Biochemist: The target is a DUF1934 domain-containing protein from Veillonella.

Target sequence: MEQIKRKDETLYIGSDWSRVYEIKGMDLKDATAICKFRDTNDTLLIEAECTIQDNRIYLTVKSALSLKIPRGVKQGKYDIFLIGNTYTYKIMMGSITFIPDVSMH

Starting minibinder: NPAGEAKESRLPGGLPLVVLPPITPADPIRQMLATLRASPGKLSKKERERFARNFRENAKELPPAEARRFLAEAEEALRRAQ

Modelled complex:
């Protein structure tokens, strides 16, 4: 069985969160990426802004968007889909820890 | 799984970079089905339609009885993801 890659993440609420995924040896023309953050009950919290340039996928959660995460939510899940014309793959998944901004009591 | 593990590093300025090997599964249909089954929650209508199209396109590579079995599994998984 092929395994989906796993990587745990941390997001600091009130700060920008950005990641770059580089995919070797694959044509990403006309592909899109989707990155959703959910709580432990699978309720959607936010979606990262995803753009693709060449063979790199850029994920961004701007600080203002991260503030929409309820302050009581400290743990969640995320995944990254790469969707092309003939394929749909989950390229990464994992848990995510949400660290609140202390200055925003 | 075709090649080595993901490499983690940083671009100039500290931006985290993850380098993944080529995504060339030995069994594309099983990988796509596993992807759908591993989803943590509901998918949008747009996402379900793209999954369904990609399942049908890849099922063309299979003998008819096997294709019908995989498409039935995909339809069930998509219904659960509504």
């Amino acid at each position: 069985m092929e395994q989906i890659k796993r990587k745990d993440e941390t997001l600091y609420i009130g700060s920008d969160w950005s990641r770059v995924y580089e995919i070797k040896g694959m044509d990403l023309k006309d592909a899109t990426a989707i990155c959703k953050f959910r709580d432990t009950n699978d309720t959607l919290l936010i979606e990262a802004e995803c753009t693709i340039q060449d063979n790199r996928i850029y994920l961004t959660v701007k600080s203002a968007l991260s503030l929409k995460i309820p302050r009581g939510v400290k743990q969640g899940k995320y995944d990254i889909f790469l969707i092309g014309n003939t394929y749909t793959y989950k390229i990464m998944m994992g848990s995510i820890t949400f660290i609140p901004d202390v200055s925003m009591h | 799984n075709p090649a080595g593990e993901a490499k983690e590093s940083r671009l100039p300025g500290g931006l985290p970079l993850v380098v993944l090997p080529p995504i060339t599964p030995a069994d594309p249909i099983r990988q796509m089905l596993a992807t759908l089954r591993a989803s943590p929650g509901k998918l949008s209508k747009k996402e379900r339609e793209r999954f369904a199209r990609n399942f049908r396109e890849n099922a063309k590579e299979l003998p008819p009885a096997e294709a019908r079995r995989f498409l039935a599994e995909a339809e069930e998984a998509l219904r659960r993801a509504q």

Structural biologist: All the structures and binding effects we discuss are computed predictions, not measurements.

Biochemist: The first mutant is V19->K, in the binder's second strand, where valine rests against target K24. What happens?

Structural biologist: The predicted effect is neutral, so the starting design remains our reference, the best so far. The lysine lies against target E22 instead, and the binder shifts, gaining some contacts and losing others. These may cancel out.

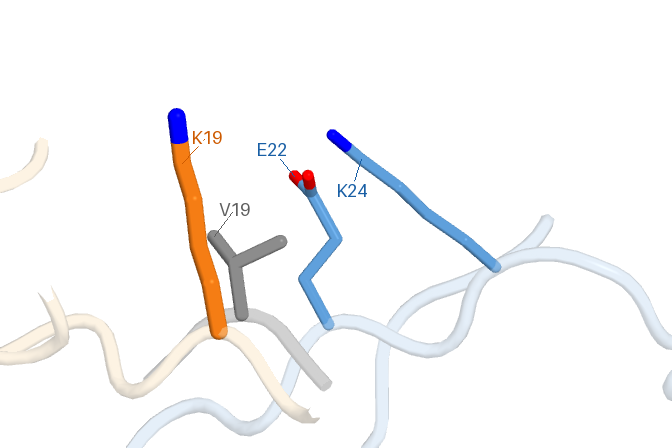
V19->K near target E22 and K24, with the old side chain gray, the new one orange and target residues blue. Dashes in these pictures mark polar contacts in a single prediction; the description keeps to bonds found in a majority of the models.

Biochemist: And L17->F? That leucine, on the same strand, touches target V20.

Structural biologist: Its predicted effect is negative. The mutant cannot be placed reliably on the target, so I can only suggest that a rigid ring fits this spot poorly.

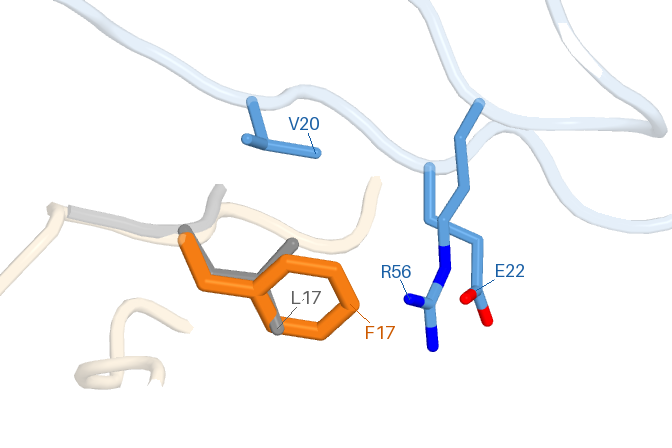
L17->F with target V20, E22 and R56.

Biochemist: In the binder's second helix, F51 sits against target F81 and T88. What does F51->Y do?

Structural biologist: It has a positive predicted effect and becomes the reference. The tyrosine itself makes no persistent target contact, but the binder moves: its Q31 gains a hydrogen bond to the backbone of target K90, and its D27 and E57 meet target Y89 and T86, while some other packing is lost. The benefit may come from this repositioning.

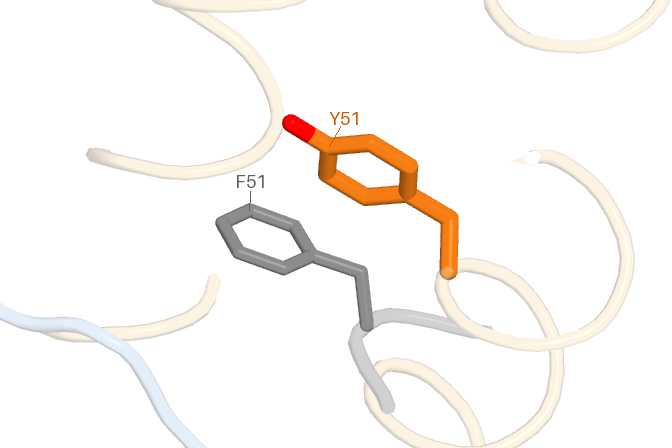
F51->Y, with the old binder overlaid on the new pose and no target residue near enough to draw.

Biochemist: What about P16->E? This strand proline touches target R19 and shares a backbone hydrogen bond with target V20.

Structural biologist: The effect is predicted to be negative. Glutamate keeps both interactions and adds salt bridges to target K7 and R19, so the contacts don't explain it. Proline's rigidity may be worth more than those charge pairs.

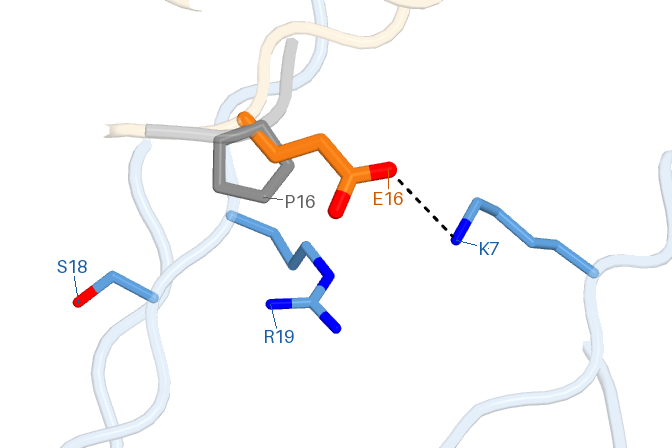
P16->E beside target K7, S18 and R19.

Biochemist: L11, in the binder's first strand, also leans on target V20. How does L11->A fare?

Structural biologist: The prediction is negative. Alanine still reaches that valine, but probably buries less of its hydrophobic surface than leucine does.

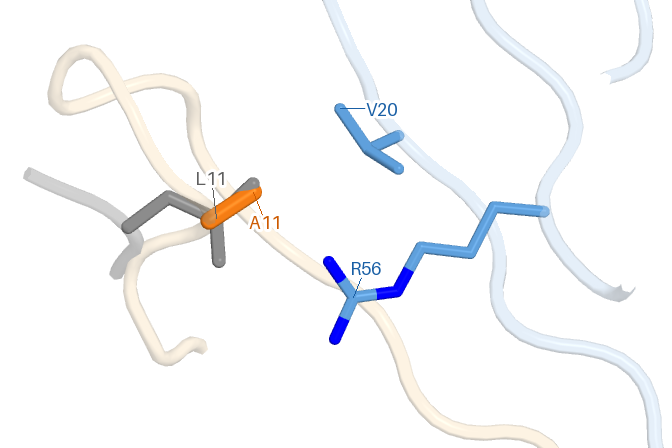
L11->A with target V20 and R56.

Biochemist: Binder I23, in a loop, nestles against the target's I23, M26 and Y89, and its backbone bonds to that of target K24. What about I23->Y?

Structural biologist: The predicted effect is strongly negative, and no dependable complex emerges. This largely hydrophobic patch may lack room for a large ring with a polar tip.

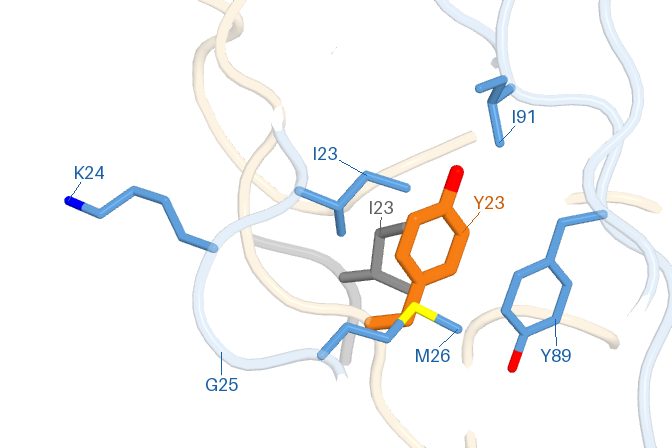
Binder I23->Y among target I23, K24, G25, M26, Y89 and I91.

Biochemist: Take L11->Y/P22->A. The leucine contacts target V20, while the loop proline only grazes target K24.

Structural biologist: Together they have a negative predicted effect. Alanine rests on target K24, but tyrosine finds no lasting partner, and binder E8 loses its packing and salt bridge with target K7. Those losses could be responsible, though I can't separate the two mutations.

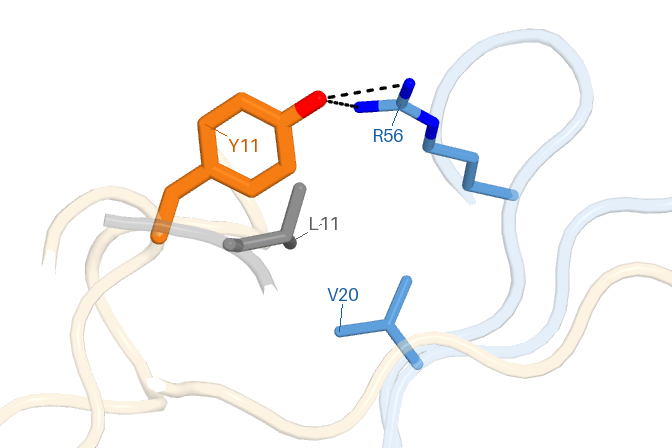
L11->Y from the double mutant, with target V20 and R56.

Biochemist: What if E8 itself, the first-strand residue paired with target K7, changes through E8->R?

Structural biologist: That comes out negative in the prediction. Arginine holds no stable contact with the target. Reversing the charge removes an attraction to the lysine, which is the likely cost.

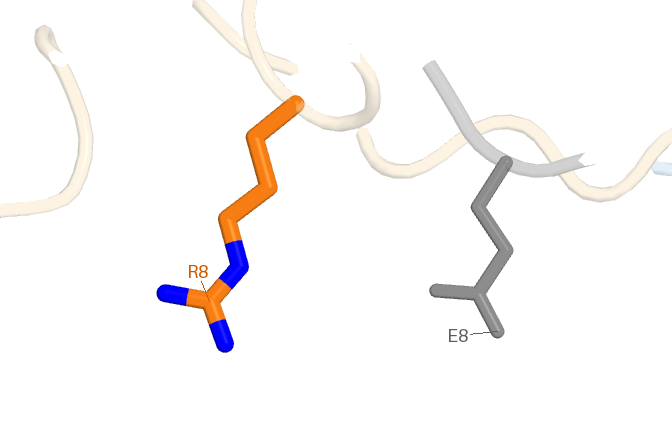
E8->R, with the old binder superimposed on the new pose and no target residue within drawing range.

Biochemist: Back at binder L17, against target V20, what does L17->K give?

Structural biologist: Essentially no change in predicted binding, so the reference keeps leucine. Lysine still touches target V20 and forms a salt bridge with target E22, but sits near the positive target R56. Attraction and repulsion may balance, and a flexible chain seems better tolerated here than phenylalanine's ring.

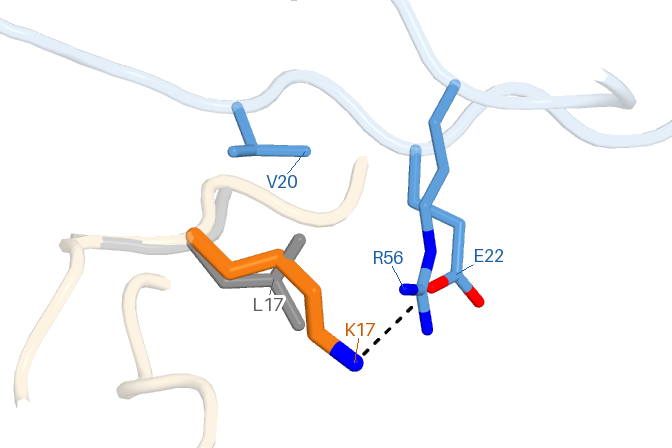
L17->K beside target V20, E22 and R56.

Biochemist: How about P21->E/N54->M? The loop proline lies against target K5, and the asparagine, in the second helix, against target T86.

Structural biologist: A large negative effect is predicted. With no trustworthy bound structure, there are no new contacts to read. Loosening the loop, removing the polar amide, or both could be to blame.

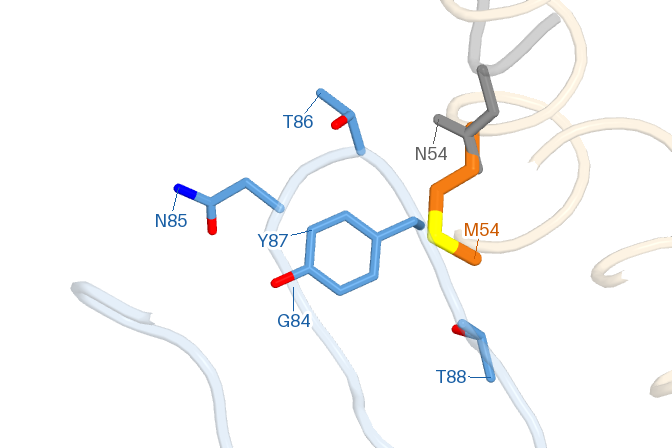
N54->M from the double mutant, alongside target G84 through T88.

Biochemist: Next is V18->W/N54->Q. The valine touches target K7 and Y21 and makes backbone hydrogen bonds with target V20 and E22. The asparagine again starts against target T86.

Structural biologist: For this pair, the predicted effect is negative. Tryptophan preserves valine's contacts, glutamine only brushes target T86 and T88, and binder E8 loses its salt bridge to target K7. The bulky indole might disturb that lysine, but neither mutation is seen alone.

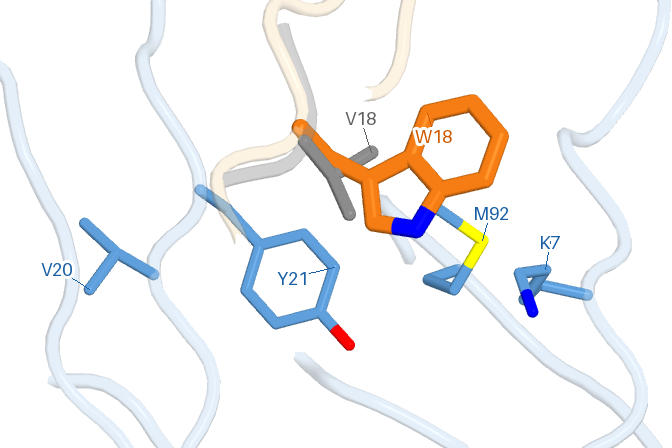
V18->W from the double mutant, with target K7, V20, Y21 and M92.

Biochemist: And I23->A, where the binder's isoleucine meets target I23, M26 and Y89?

Structural biologist: The computed effect is negative. Alanine keeps the backbone bond to target K24 and touches target G25 and M26, but no longer reaches target I23 or Y89. Taken with the tyrosine mutant, this suggests that the patch suits a medium-sized hydrophobic side chain.

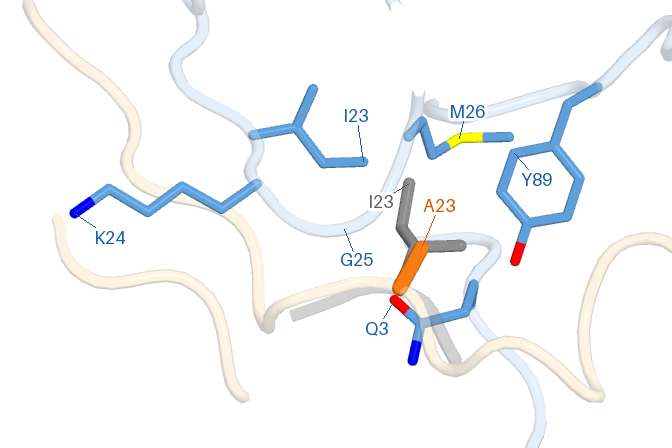
Binder I23->A with target Q3, I23, K24, G25, M26 and Y89.

Biochemist: L20, just past the binder's second strand, contacts target Y21, I23 and I91, with a backbone bond to target E22. What follows from L20->S?

Structural biologist: A strongly negative predicted effect, leaving the binder's placement uncertain. Small, polar serine presumably cannot cover that hydrophobic cluster as leucine does.

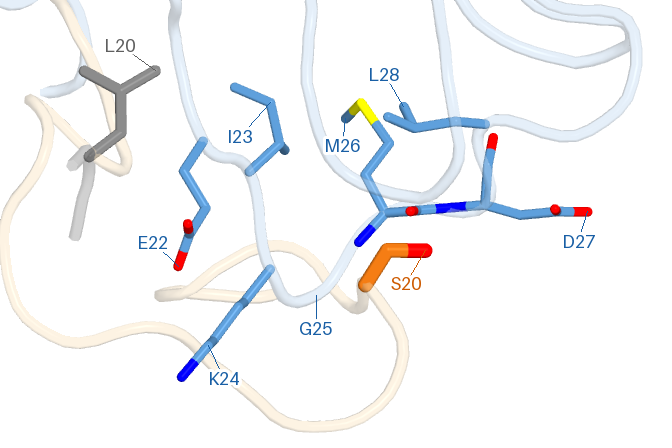
L20->S overlaid on the earlier design's pose, with target E22 through L28.

Biochemist: In the binder's first helix, Q31 lies against target Y89 and K90 and hydrogen-bonds to the K90 backbone. What does Q31->M do?

Structural biologist: Its effect is predicted to be sharply negative, with no convincing bound arrangement. Methionine is similar in length but lacks the amide, which points to the hydrogen bond as important.

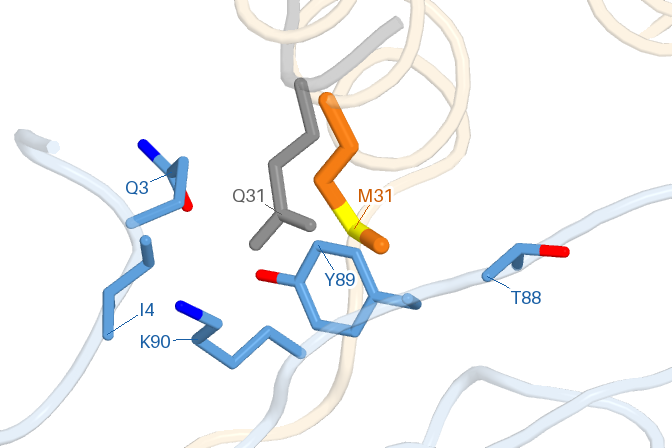
Q31->M placed on the earlier design's pose, near target Q3, I4, T88, Y89 and K90.

Biochemist: And Q31->N, starting from those same contacts with target Y89 and K90?

Structural biologist: The predicted effect is strongly positive, and this mutation joins F51->Y in the reference. Asparagine retains those interactions and adds a hydrogen bond to the backbone of target Q3. Binder I23, A34 and T35 gain contacts with target G25, I4 and F81, respectively, although binder L20 leaves target Y21 and binder D27 leaves target Y89. A shorter amide may let the helix settle closer.

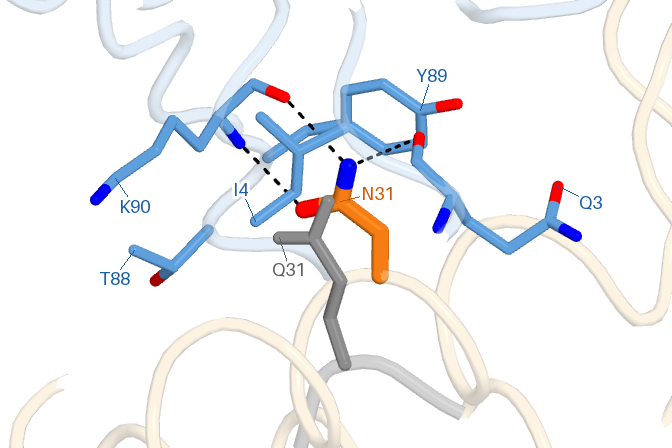
Q31->N with target Q3, I4, T88, Y89 and K90.

Biochemist: Binder N54 now touches target T86 and Y87 and hydrogen-bonds to target T88. What about N54->Y?

Structural biologist: The prediction shows a large negative effect and no well-defined complex. The ring probably fits badly where a compact amide makes that hydrogen bond.

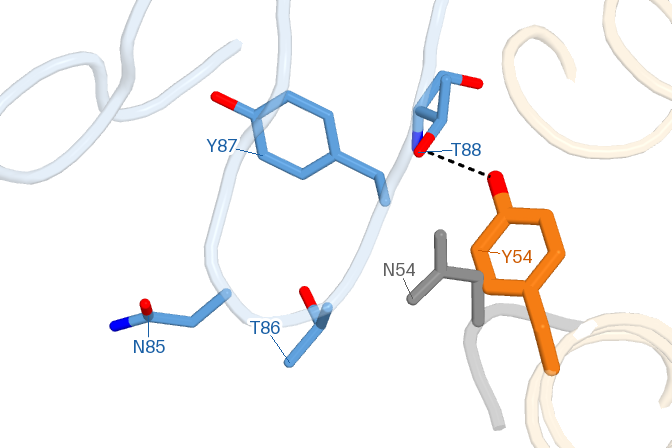
N54->Y beside target N85, T86, Y87 and T88.

Biochemist: In this reference, binder Y51 rests on target T88. How does Y51->E turn out?

Structural biologist: Strongly negative in predicted effect, and the bound structure is too uncertain to interpret. Since phenylalanine and tyrosine are both accommodated, an aromatic ring may help seat this helix in a way that charged glutamate cannot.

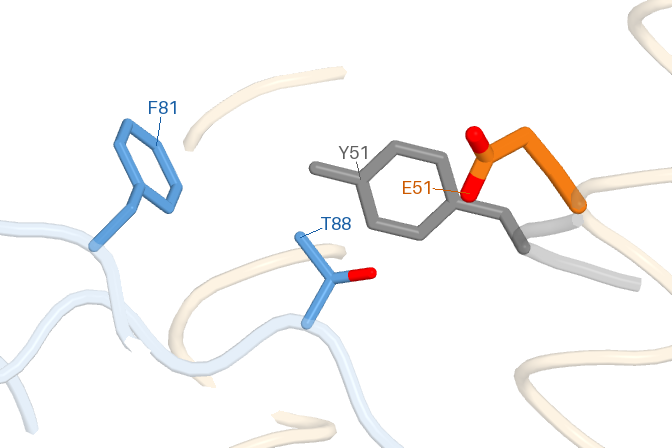
Y51->E superimposed on the earlier design's pose, with target F81 and T88.

Biochemist: Consider N54->Q/E57->A. The asparagine contacts target T86, Y87 and T88, and the glutamate, a helical turn along, touches target T86.

Structural biologist: The predicted effect is positive, making this the reference. Glutamine keeps asparagine's interactions and adds hydrogen bonds to the backbone of target G84, Y87 and T88. Alanine still touches target T86, and binder L20 regains target Y21. The longer amide's reach may help, but the credit belongs to the pair: N54->Q also appears in the unfavorable mutant with V18->W, on an earlier reference.

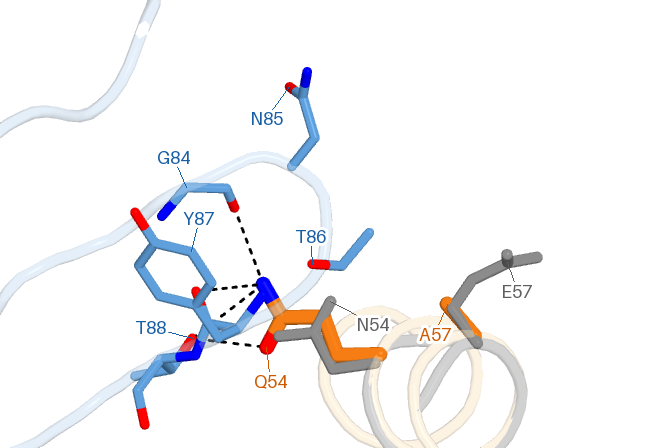
N54->Q/E57->A alongside target G84 through T88.

Biochemist: Which design is best overall?

Structural biologist: The one carrying Q31->N/F51->Y/N54->Q/E57->A. Its predicted binding is far better than the starting design's, and its interface is modelled with confidence.

Final sequence: NPAGEAKESRLPGGLPLVVLPPITPADPIRNMLATLRASPGKLSKKERERYARQFRANAKELPPAEARRFLAEAEEALRRAQ

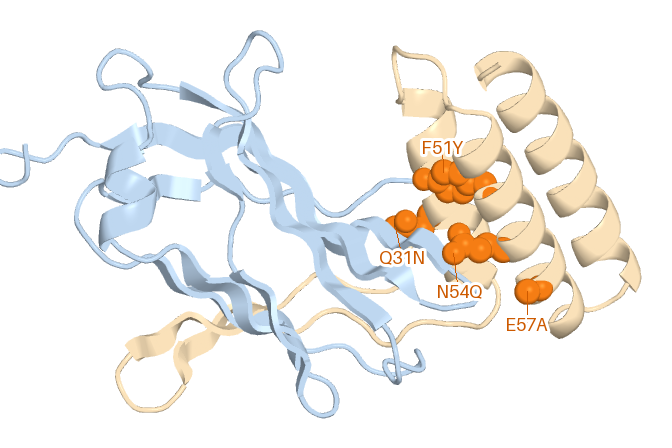
The whole final complex, with the target pale blue, the binder pale orange and side chains that differ from the start as orange spheres.

Biochemist: So what does this target want from a binder?

Structural biologist: The predictions favor a strand and loop that pair with the target's backbone at V20, E22 and K24, supported by medium-sized hydrophobic side chains. Binder L20 covers target Y21, I23 and I91, binder I23 covers target I23, M26 and Y89, and binder L11 meets target V20. Nearby, they favor keeping binder P16, and the acidic E8 opposite target K7. Binder positions 17 and 19 tolerate lysine without gaining from it.

On the helices, they favor amides that reach the target's backbone: asparagine at 31 for target K90, and glutamine at 54, together with alanine at 57, for the target's G84 to T88 stretch. Position 51 does best with tyrosine among the residues tried.

The changes they discourage in the binder are shrinking the hydrophobic anchors, putting aromatic rings at 17, 23 or 54, replacing the amide at 31 with methionine, reversing the charge at 8 and placing an acid at 51. An added salt bridge alone is no reason to expect tighter binding.